Minibinder design against an HDOD domain protein

The target was an HDOD domain protein from Gammaproteobacteria.

Target sequence: MSWFKRSGKKDSAPPSAAPQADASPAAPASAGNPVETTAGDLETLKSLAERKPPDALADLFLVMEEHLNELELEDIRALVATLRQPPPLVERLSSGLDDPEELREAILSSPTLSADVLRVVNSAAFALNSPISSIEHAVAYLGTTMVRGLVLQSAVGQVMAFETDVQKAAYMRIWRSSYVASAAAQAYARALNVEHPSVHATRALLVNIGDLALISARPELSVIYAPKTDLLGRVEAQQEEIMANSAVLSSLLVRQWSLPDDLCDSLRHSLTPLTWAPEGNERSADKQREDLVVYLACRIGDAVAYGGLKDVADFDLLAQESADFFYLPDYLRRLELGGLLQVMADRSHGRRVQQIIDTFGG

Starting binder sequence: MESIDELIAKYDRIFAEYDEVLRGGPPDKELKDRLHSQLMEIRKALKEIFAALGSDKDNPDRQQLRAFFDLYDIGVKD

Co-folded model of the target and the binder:
Amino acid sequence: MSWFKRSGKKDSAPPSAAPQADASPAAPASAGNPVETTAGDLETLKSLAERKPPDALADLFLVMEEHLNELELEDIRALVATLRQPPPLVERLSSGLDDPEELREAILSSPTLSADVLRVVNSAAFALNSPISSIEHAVAYLGTTMVRGLVLQSAVGQVMAFETDVQKAAYMRIWRSSYVASAAAQAYARALNVEHPSVHATRALLVNIGDLALISARPELSVIYAPKTDLLGRVEAQQEEIMANSAVLSSLLVRQWSLPDDLCDSLRHSLTPLTWAPEGNERSADKQREDLVVYLACRIGDAVAYGGLKDVADFDLLAQESADFFYLPDYLRRLELGGLLQVMADRSHGRRVQQIIDTFGG
Amino acid sequence: MESIDELIAKYDRIFAEYDEVLRGGPPDKELKDRLHSQLMEIRKALKEIFAALGSDKDNPDRQQLRAFFDLYDIGVKD
């Protein structure tokens, strides 16, 4: 059976969760039972964990904020210092504005923001033939997570400028990745039955905010975000050009915006699953699980935005040969998260992610 | 009175139609608004049922509704 043949068209009849006439699961999966790793998947994870990292990955030293001297820190702070604090609504979003009525009211209190959200939703990037005419319709169709992303995108547009065609293309690619990542993080968090899935969605949504700051301050660096690039290559280019990376920028920006400390911590570590071997990772197991959920979600976002993935059920983490995925099998095994391998293929969890992909018109 | 299962199935069907109107056909504002209203009526009914079930997290009906709200990204208060 191949569920990854779902391309672009709505499926109206699932025993699984696609938007179909069939009921959602007759009862929720047991709330206390995370998705289990199959025996075949477990064997594959063990085999992949025995590999040696490729030279490009093994030779990369991930720059963290504490590795920067005062002059380097001053330069990095200057990249973000010109960005004024966004409207107060962004702070409310970071603390979880989950109630659709509260979100709608907050957006409607700013006519400029309302207009910008609707403009973005109705842009060519969201392949809709019939425009969404109100914030209420946007929330109903896209869900609160996507609408929060649109609000953040609008707020960033008020404080960051993107003028050249290359900058604008990078801007849209970065946001497309971030929206898909936010939905994927929520799906992963729900599959793990965590208490606040929207917290993980917000973390994934904001991972790339430092990339936006970089291309706004240094438009010529927009070329780093070209199609078909991978994360390792982009991190290498960032460290070559500014002696830091997107995670350093994102955590500094979020801290400058006075957003919560746990969000700042998540962003500081958003690249650690790329380069830190699990054996030597000294973060607590709970923090590593949170880091991994966000990292995996971002890999789905990048697969869509940079790699052209059209059907999220086709995402096969274990078949990936990119260095971006090198440590993930060992992390999944050690953290007992192998069950996440099946989440995007499961219609009850992948449907919302697929809807967002379809919204971008693939 | 419709059951939880029946309301969820109805929501799924109407949502698929709403998505199709937004993506596939020529703009039809009246149909779009009608489908939106129907979705909101079902959400209201399901939220009222959820509130009436109380706070017992082991209640199967409560778990089913929690899963539905999560699936469609509908915020509810526990």
């Amino acid at each position: 059976m191949s569920w990854f043949k779902r391309s672009g068209k709505k499926d109206s009849a699932p025993p699984s969760a696609a938007p179909q006439a069939d009921a959602s699961p007759a009862a929720p999966a047991s709330a206390g039972n995370p998705v289990e790793t199959t025996a075949g998947d477990l064997e594959t994870l063990k085999s992949l964990a025995e590999r040696k990292p490729p030279d490009a990955l093994a030779d990369l030293f991930l720059v963290m904020e504490e590795h920067l001297n005062e002059l380097e820190l001053e330069d990095i702070r200057a990249l973000v210092a010109t960005l004024r604090q966004p409207p107060p609504l962004v702070e409310r979003l970071s603390s979880g504005l989950d109630d659709p009525e509260e979100l709608r009211e907050a957006i409607l209190s700013s006519p400029t923001l309302s207009a910008d959200v609707l403009r973005v939703v109705n842009s060519a990037a969201f392949a809709l033939n019939s425009p969404i005419s109100s914030i209420e319709h946007a929330v109903a169709y896209l869900g609160t997570t996507m609408v929060r992303g649109l609000v953040l995108q609008s707020a960033v547009g008020q404080v960051m400028a993107f003028e050249t065609d290359v900058q604008k293309a990078a801007y849209m690619r970065i946001w497309r990745s971030s929206y898909v990542a936010s939905a994927a993080a929520q799906a992963y968090a729900r599959a793990l039955n965590v208490e606040h899935p929207s917290v993980h969605a917000t973390r994934a949504l904001l991972v790339n905010i430092g990339d936006l700051a970089l291309i706004s301050a240094r438009p010529e660096l927009s070329v780093i975000y070209a199609p078909k690039t991978d994360l390792l290559g982009r991190v290498e280019a960032q460290q070559e050009e500014i002696m830091a990376n997107s995670a350093v920028l994102s955590s500094l920006l979020v801290r400058q915006w006075s957003l919560p400390d746990d969000l700042c911590d998540s962003l500081r570590h958003s690249l650690t699953p790329l380069t830190w071997a699990p054996e030597g990772n000294e973060r607590s197991a709970d923090k590593q699980r949170e880091d991994l959920v966000v990292y995996l979600a971002c890999r789905i976002g990048d697969a869509v935005a940079y790699g052209g993935l059209k059907d999220v059920a086709d995402f096969d983490l274990l078949a990936q040969e990119s260095a971006d995925f090198f440590y993930l099998p060992d992390y999944l095994r050690r953290l007992e998260l192998g069950g996440l391998l099946q989440v995007m293929a499961d219609r009850s969890h992948g449907r919302r992610v697929q809807q967002i992909i379809d919204t971008f018109g693939g | 009175m419709e059951s939880i299962d029946e309301l969820i199935a109805k929501y799924d069907r109407i949502f698929a139609e709403y998505d199709e109107v937004l993506r596939g056909g020529p703009p039809d504002k009246e149909l779009k608004d009608r489908l939106h209203s129907q979705l909101m009526e079902i959400r209201k009914a399901l939220k009222e049922i959820f509130a009436a079930l109380g706070s017992d997290k082991d209640n199967p009906d409560r778990q089913q509704l929690r899963a539905f709200f999560d699936l469609y990204d509908i915020g509810v208060k526990d």

All structures and binding effects described here were predicted by computation, and none was measured in the laboratory.

Step 1 tried F68L, which ranked lower than the starting design. The binder's Phe68, in helix 3, had made no steady contact with the target, yet with leucine there the complex could not be placed with confidence. No lost contact explained this, though the ring may have supported the binder's own fold. The mutation was dropped.

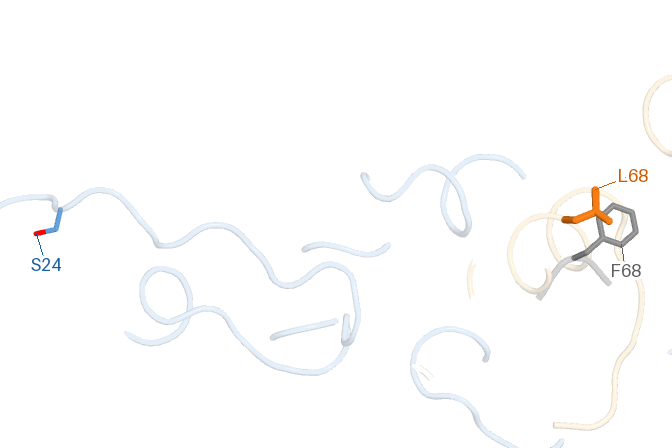
F68L near the target's Ser24, with the old side chain in gray, the new one in orange and target residues in blue. Each close-up shows one of several predicted models, with close polar atoms joined by dashes; the text goes by what most predictions agree on, which may be fewer bonds.

In step 2, L71Y was predicted to stabilize the complex. Leu71, also in the binder's helix 3, had rested against the target's Arg351, and tyrosine did the same from a shifted pose. A flat ring can lie along an arginine side chain and tolerate its charged end, which may have outweighed the loss of the binder's Leu22 contact with target Ile132 and its Arg23 hydrogen bond to target Thr359. This became the best design so far.

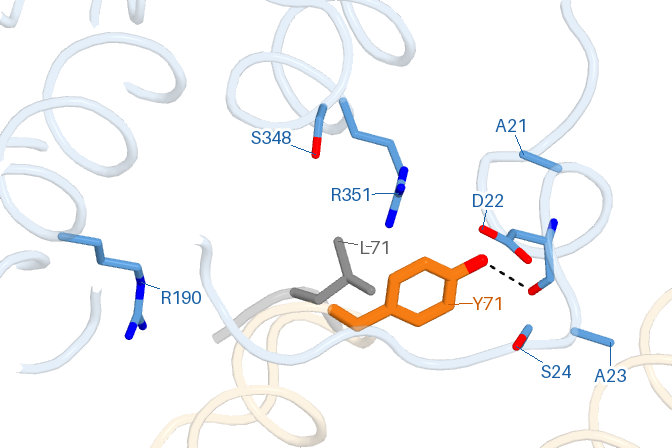
L71Y with target residues including Arg190, Ser348 and Arg351.

Predicted binding was weaker with R23K in step 3. Arg23, in the binder's helix 1, had hydrogen-bonded through its backbone to the target's Asn129, and the lysine variant had no reliable placement. Lysine keeps both the backbone and the positive charge, so that contact did not account for the result. Arg23 stayed.

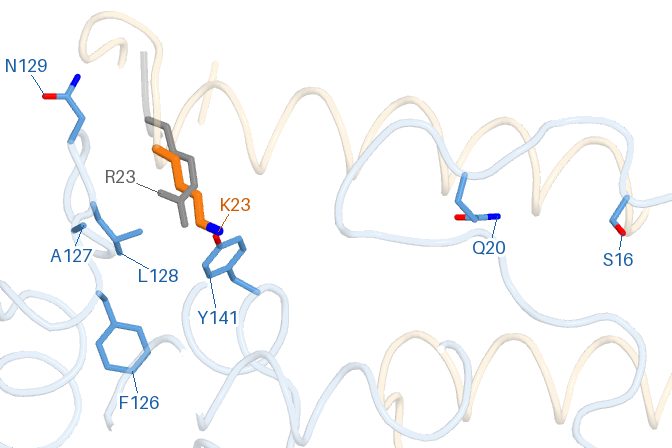
R23K with target residues including Leu128, Asn129 and Tyr141.

Step 4 introduced L22E, and the modelled interaction got weaker. The binder's Leu22, in helix 1, had lain against the target's Ser130 and Tyr141 while its backbone bonded to the backbone of Asn129 and Ser130. With glutamate, the binding position became uncertain. A charged group was probably too costly to bury in this largely nonpolar spot, and the mutation was discarded.

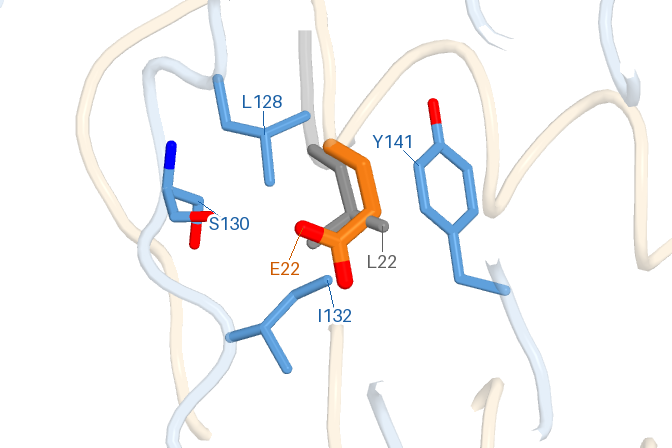
L22E laid onto the earlier design's pose, with the target's Leu128, Ser130, Ile132 and Tyr141.

L22F, in step 5, ranked higher than the best design so far. Phenylalanine preserved the backbone bonds and the contact with the target's Tyr141, and reached Pro131, Ile132 and His137 in place of leaning on Ser130. As the pose adjusted, the binder's Tyr18 settled against target His137 and Ala140, and its Lys32 traded contact with His137 for a hydrogen bond to Ser130. The larger ring seemed to fill the site more completely, and it was carried forward.

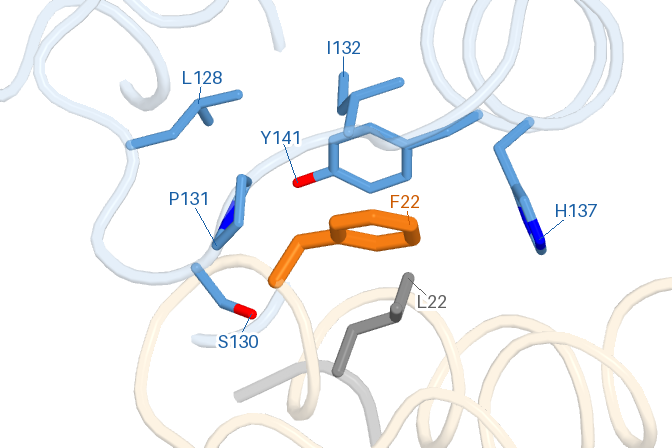
L22F with the target's Leu128, Ser130, Pro131, Ile132, His137 and Tyr141.

Step 6 made F15I, which was predicted to destabilize the complex severely. Phe15, in the binder's helix 1, had sat against the target's Tyr141, whereas isoleucine gave no dependable pose. A shorter, branched side chain likely could not replace the contact between the aromatic rings, even though it was also hydrophobic. Phe15 was retained.

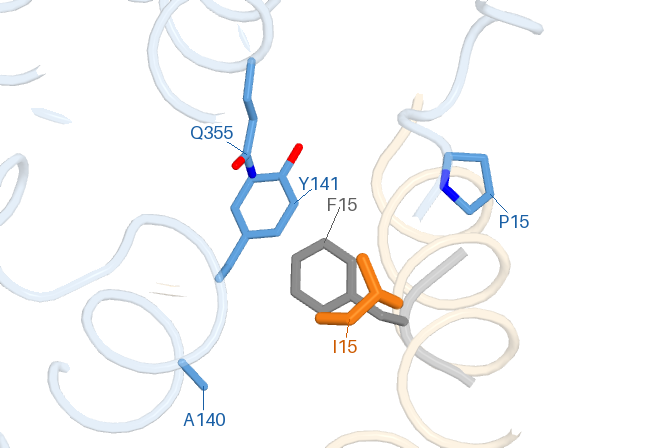
F15I laid onto the earlier design's pose, with target residues including Ala140, Tyr141 and Gln355.

With F22M in step 7, predicted binding was much weaker. Methionine kept the backbone bonds and touched the target's Ser130, Ile132 and Tyr141, but missed Pro131 and His137. The pose moved, and the binder's Tyr18 left target Ala140 while its Lys32 and Asp33 lost their hydrogen bonds to Ser130 and His137. Its Met40 gained only a contact with Ala140. A broad, rigid ring apparently held this region together better than a flexible chain, so Phe22 remained.

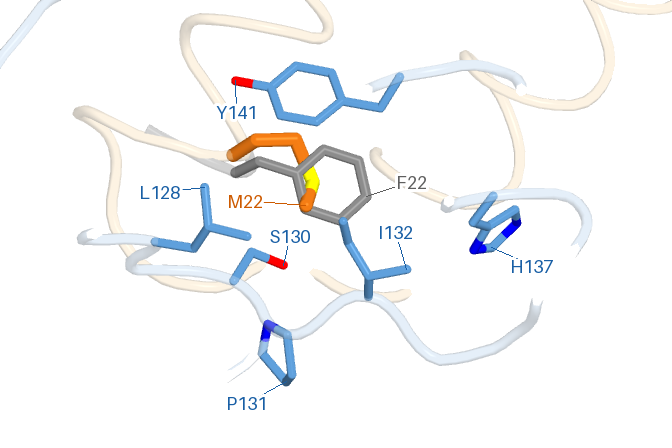
F22M with the target's Leu128, Ser130, Pro131, Ile132, His137 and Tyr141.

Step 8 combined F22I+Y71R and ranked far lower. The binder's Ile22 kept the backbone bonds and met the target's Leu128 and Tyr141, but gave up Pro131, Ile132 and His137. Its Tyr71 had both touched and hydrogen-bonded to target Arg351, while Arg71 only grazed Arg190 and Arg352, whose like charge may have repelled it. The shifted pose brought some gains, including a salt bridge from binder Lys57 to target Glu195. The drop could not be assigned to either mutation alone, and neither was kept.

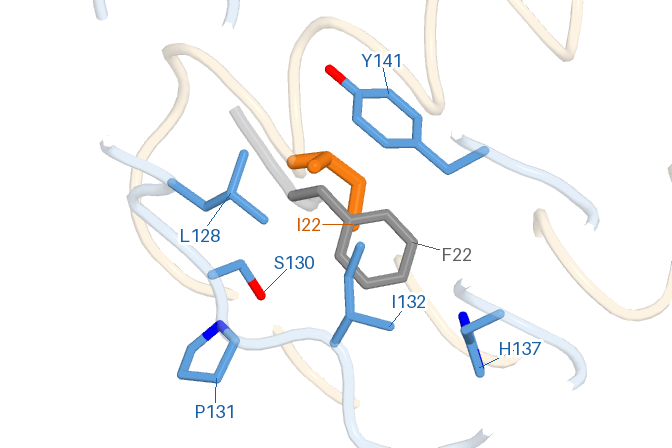
The F22I mutation with the target's Leu128, Ser130, Pro131, Ile132, His137 and Tyr141.

In step 9, D19Y was expected to hurt binding badly. Asp19, in the binder's helix 1, had hydrogen-bonded to the target's Tyr141 and touched both it and Ala17. The tyrosine variant could not be positioned confidently. A short carboxylate is a good partner for a tyrosine hydroxyl, and a bulky ring may have both broken that bond and crowded the site. Asp19 was left in place.

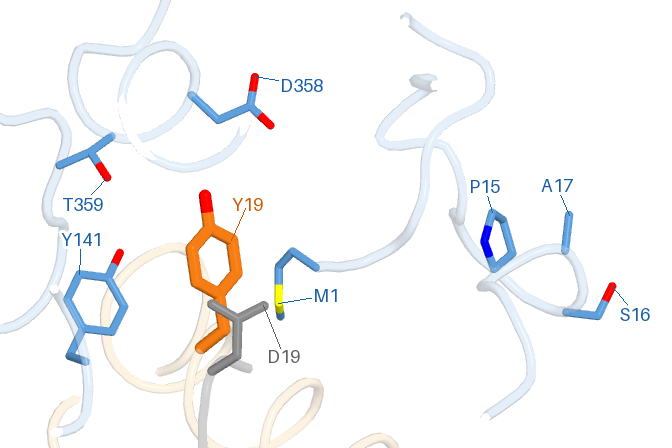
D19Y with target residues including Ala17, Tyr141, Asp358 and Thr359.

The modelled interaction got stronger with R23K+H36L in step 10. The binder's Lys23 kept the backbone bond to target Asn129 but lacked arginine's contacts with Asp358. Leu36, in binder helix 2, lay against the target's Glu136 and His137 as histidine had, perhaps more easily because it had no polar atoms to bury. In the altered pose, the binder's Asp73 gained backbone bonds to target Thr144 and contact with Thr145, while its Tyr72 lost a backbone bond to Arg352. R23K alone had ranked lower in step 3, but that was before Phe22 arrived, so H36L could not be given sole credit. Both mutations were carried forward.

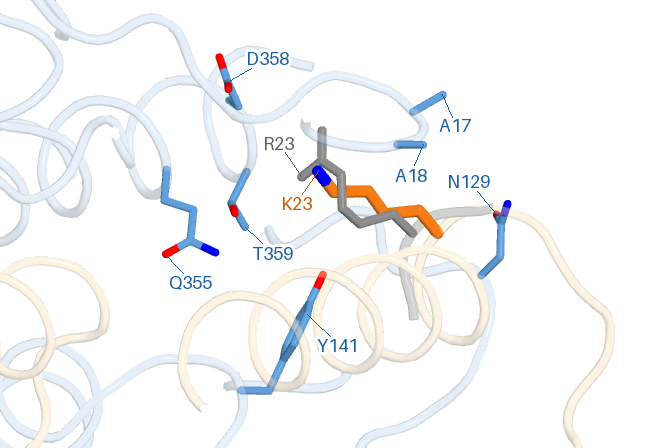
The R23K mutation with target residues including Asn129, Tyr141 and Asp358.

Step 11 tried A67W, which was predicted to stabilize the complex. Ala67, in the binder's helix 3, had touched only the target's Ala27. Tryptophan spread across Ala26, Ala27 and Pro28 in a loop near the target's N terminus, and also met Arg190 and His349, suggesting that it filled open space between them. With the accompanying shift, the binder's Tyr71 moved from target Arg351 to Arg190, its Lys23 reached Asp358 and its Met40 reached Ala140. Trp67 joined the best design so far.

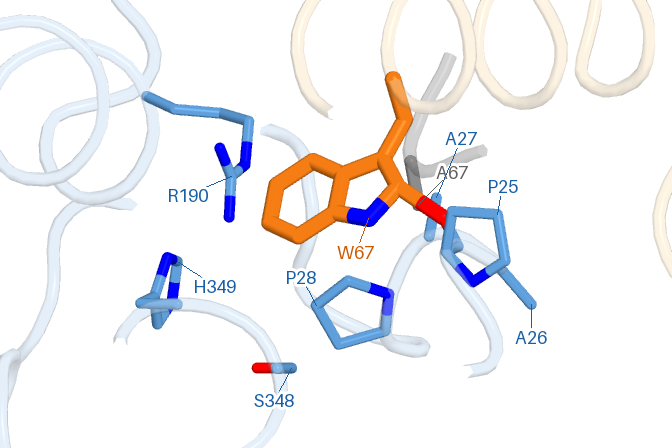
A67W with target residues including Ala26, Ala27, Pro28, Arg190 and His349.

K23L ranked lower in step 12. The binder's Lys23 had lain against the target's Asp358, whereas leucine touched Gln355 and made a backbone bond to Asn129. The pose changed enough that binder Met40 left target Ala140, and binder Asp70 lost its hold on Gln186 and Arg190. Removing a positive charge beside an aspartate may have contributed, and Lys23 was kept.

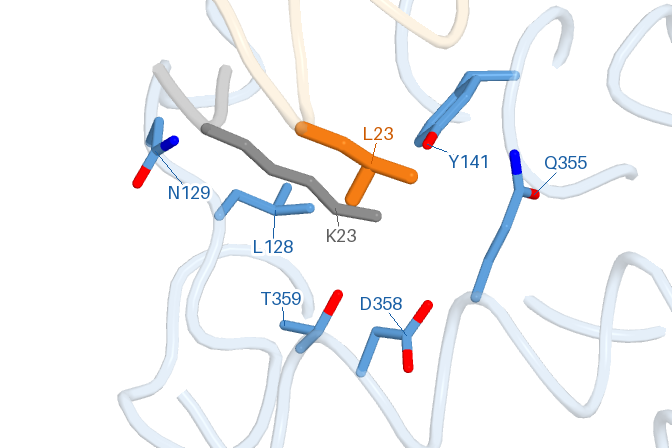
K23L with target residues including Asn129, Gln355 and Asp358.

Step 13 made F68G, and predicted binding was weaker. The binder's Phe68 still had no consistent target partner, and the glycine variant took a different pose in which this position just brushed the target's Trp3. Together with step 1, this pointed to a structural role for the ring, and glycine also tends to loosen helices. Phe68 stayed.

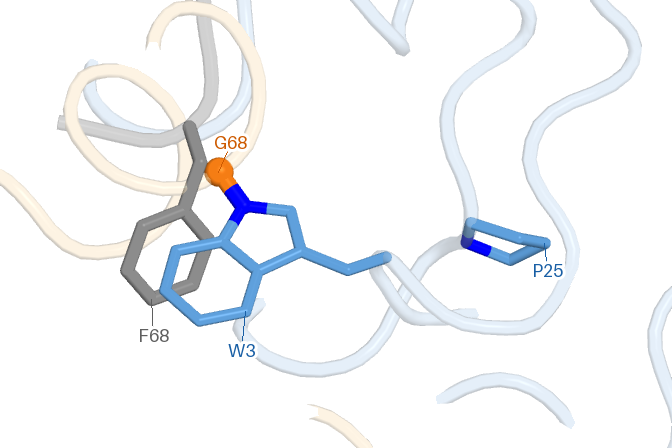
F68G with the target's Trp3 and Pro25.

In step 14, R43Y+D70S was expected to help binding. In binder helix 2, Arg43 had hydrogen-bonded to the backbone of target Ala140, while Tyr43 instead rested on Pro100, a natural partner for an aromatic ring. In helix 3, Asp70 had made a backbone bond to target Gln186 and touched Arg190 and Pro197. The smaller Ser70 gave up that packing and bonded through its backbone to both Gln186 and Arg190. The pose shifted, adding a salt bridge from binder Lys47 to target Asp99 and hydrogen bonds from binder Arg66 to the Glu195 backbone and from binder Asp73 to Thr144. The mutations were carried forward together, with their separate effects unresolved.

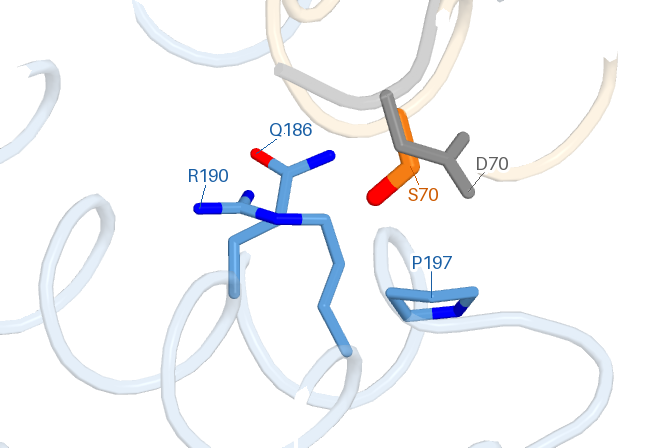
The D70S mutation with the target's Gln186, Arg190 and Pro197.

K23R+Y43A, in step 15, was predicted to destabilize the complex. The binder's Lys23 had formed a salt bridge with target Asp358. Arginine touched Asp358 without that bridge, but also met Leu128 and hydrogen-bonded to Asn129, Tyr141, Gln355 and Thr359. Binder Ala43 lost the contact with target Pro100, and the Lys47 salt bridge and the Asp73 bond gained in step 14 disappeared. The binder's Tyr71 moved from target Arg352 to Arg351, and its Gly75 gained a backbone bond to Thr144. The losses around position 43 may have outweighed arginine's new bonds, although neither mutation was tested alone on this design. Both were dropped.

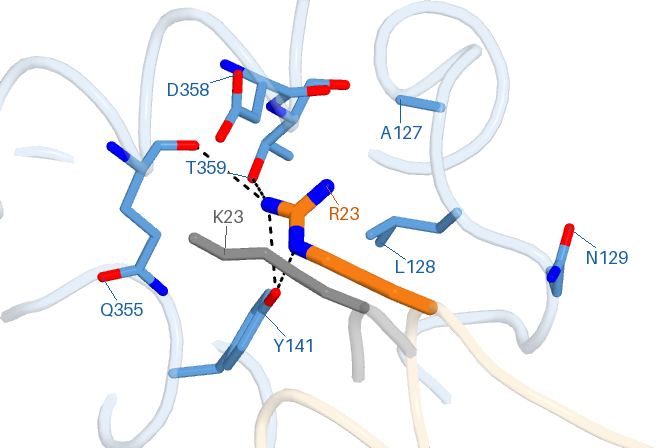
The K23R mutation with target residues including Leu128, Asn129, Tyr141, Gln355, Asp358 and Thr359.

The best design overall came from step 14 and carried L22F+R23K+H36L+R43Y+A67W+D70S+L71Y. It ranked far higher than the starting design, and its interface was predicted with confidence.

Final binder sequence: MESIDELIAKYDRIFAEYDEVFKGGPPDKELKDRLLSQLMEIYKALKEIFAALGSDKDNPDRQQLRWFFSYYDIGVKD

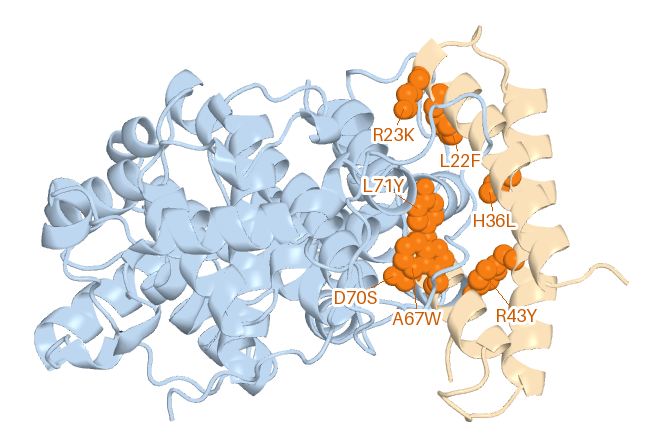
The whole final complex, with the target in pale blue, the binder in pale orange and the side chains that differ from the start as orange spheres.

The predictions favored a binder that surrounded the target's Tyr141 from helix 1, with aromatic rings at positions 15 and 22 and a short hydrogen-bond acceptor, aspartate, at 19. Phe22 served best, filling the space by target Pro131 and Ile132 while its backbone paired with Asn129 and Ser130. In binder helix 3, large aromatics were preferred: Trp67 between the target's N-terminal loop, Arg190 and His349, and Tyr71 against the target's arginines. The binder's Leu36, Tyr43 and Ser70 were supported only as parts of paired mutations, and Lys23 beside target Asp358 was favored over leucine, though its standing against arginine depended on context. The binder's Tyr18, Lys32 and Asp33, around target Ser130 and His137, and its Asp73, at Thr144, Thr145 and Gln186, also carried the modelled interface but were never mutated.

The changes to avoid, by these predictions, were a negative charge or a nonaromatic side chain at binder position 22, isoleucine at 15, a bulky ring at 19 and possibly a positive charge at 71. Shrinking the binder's Phe68 was also disfavored, even though it made no steady contact with the target.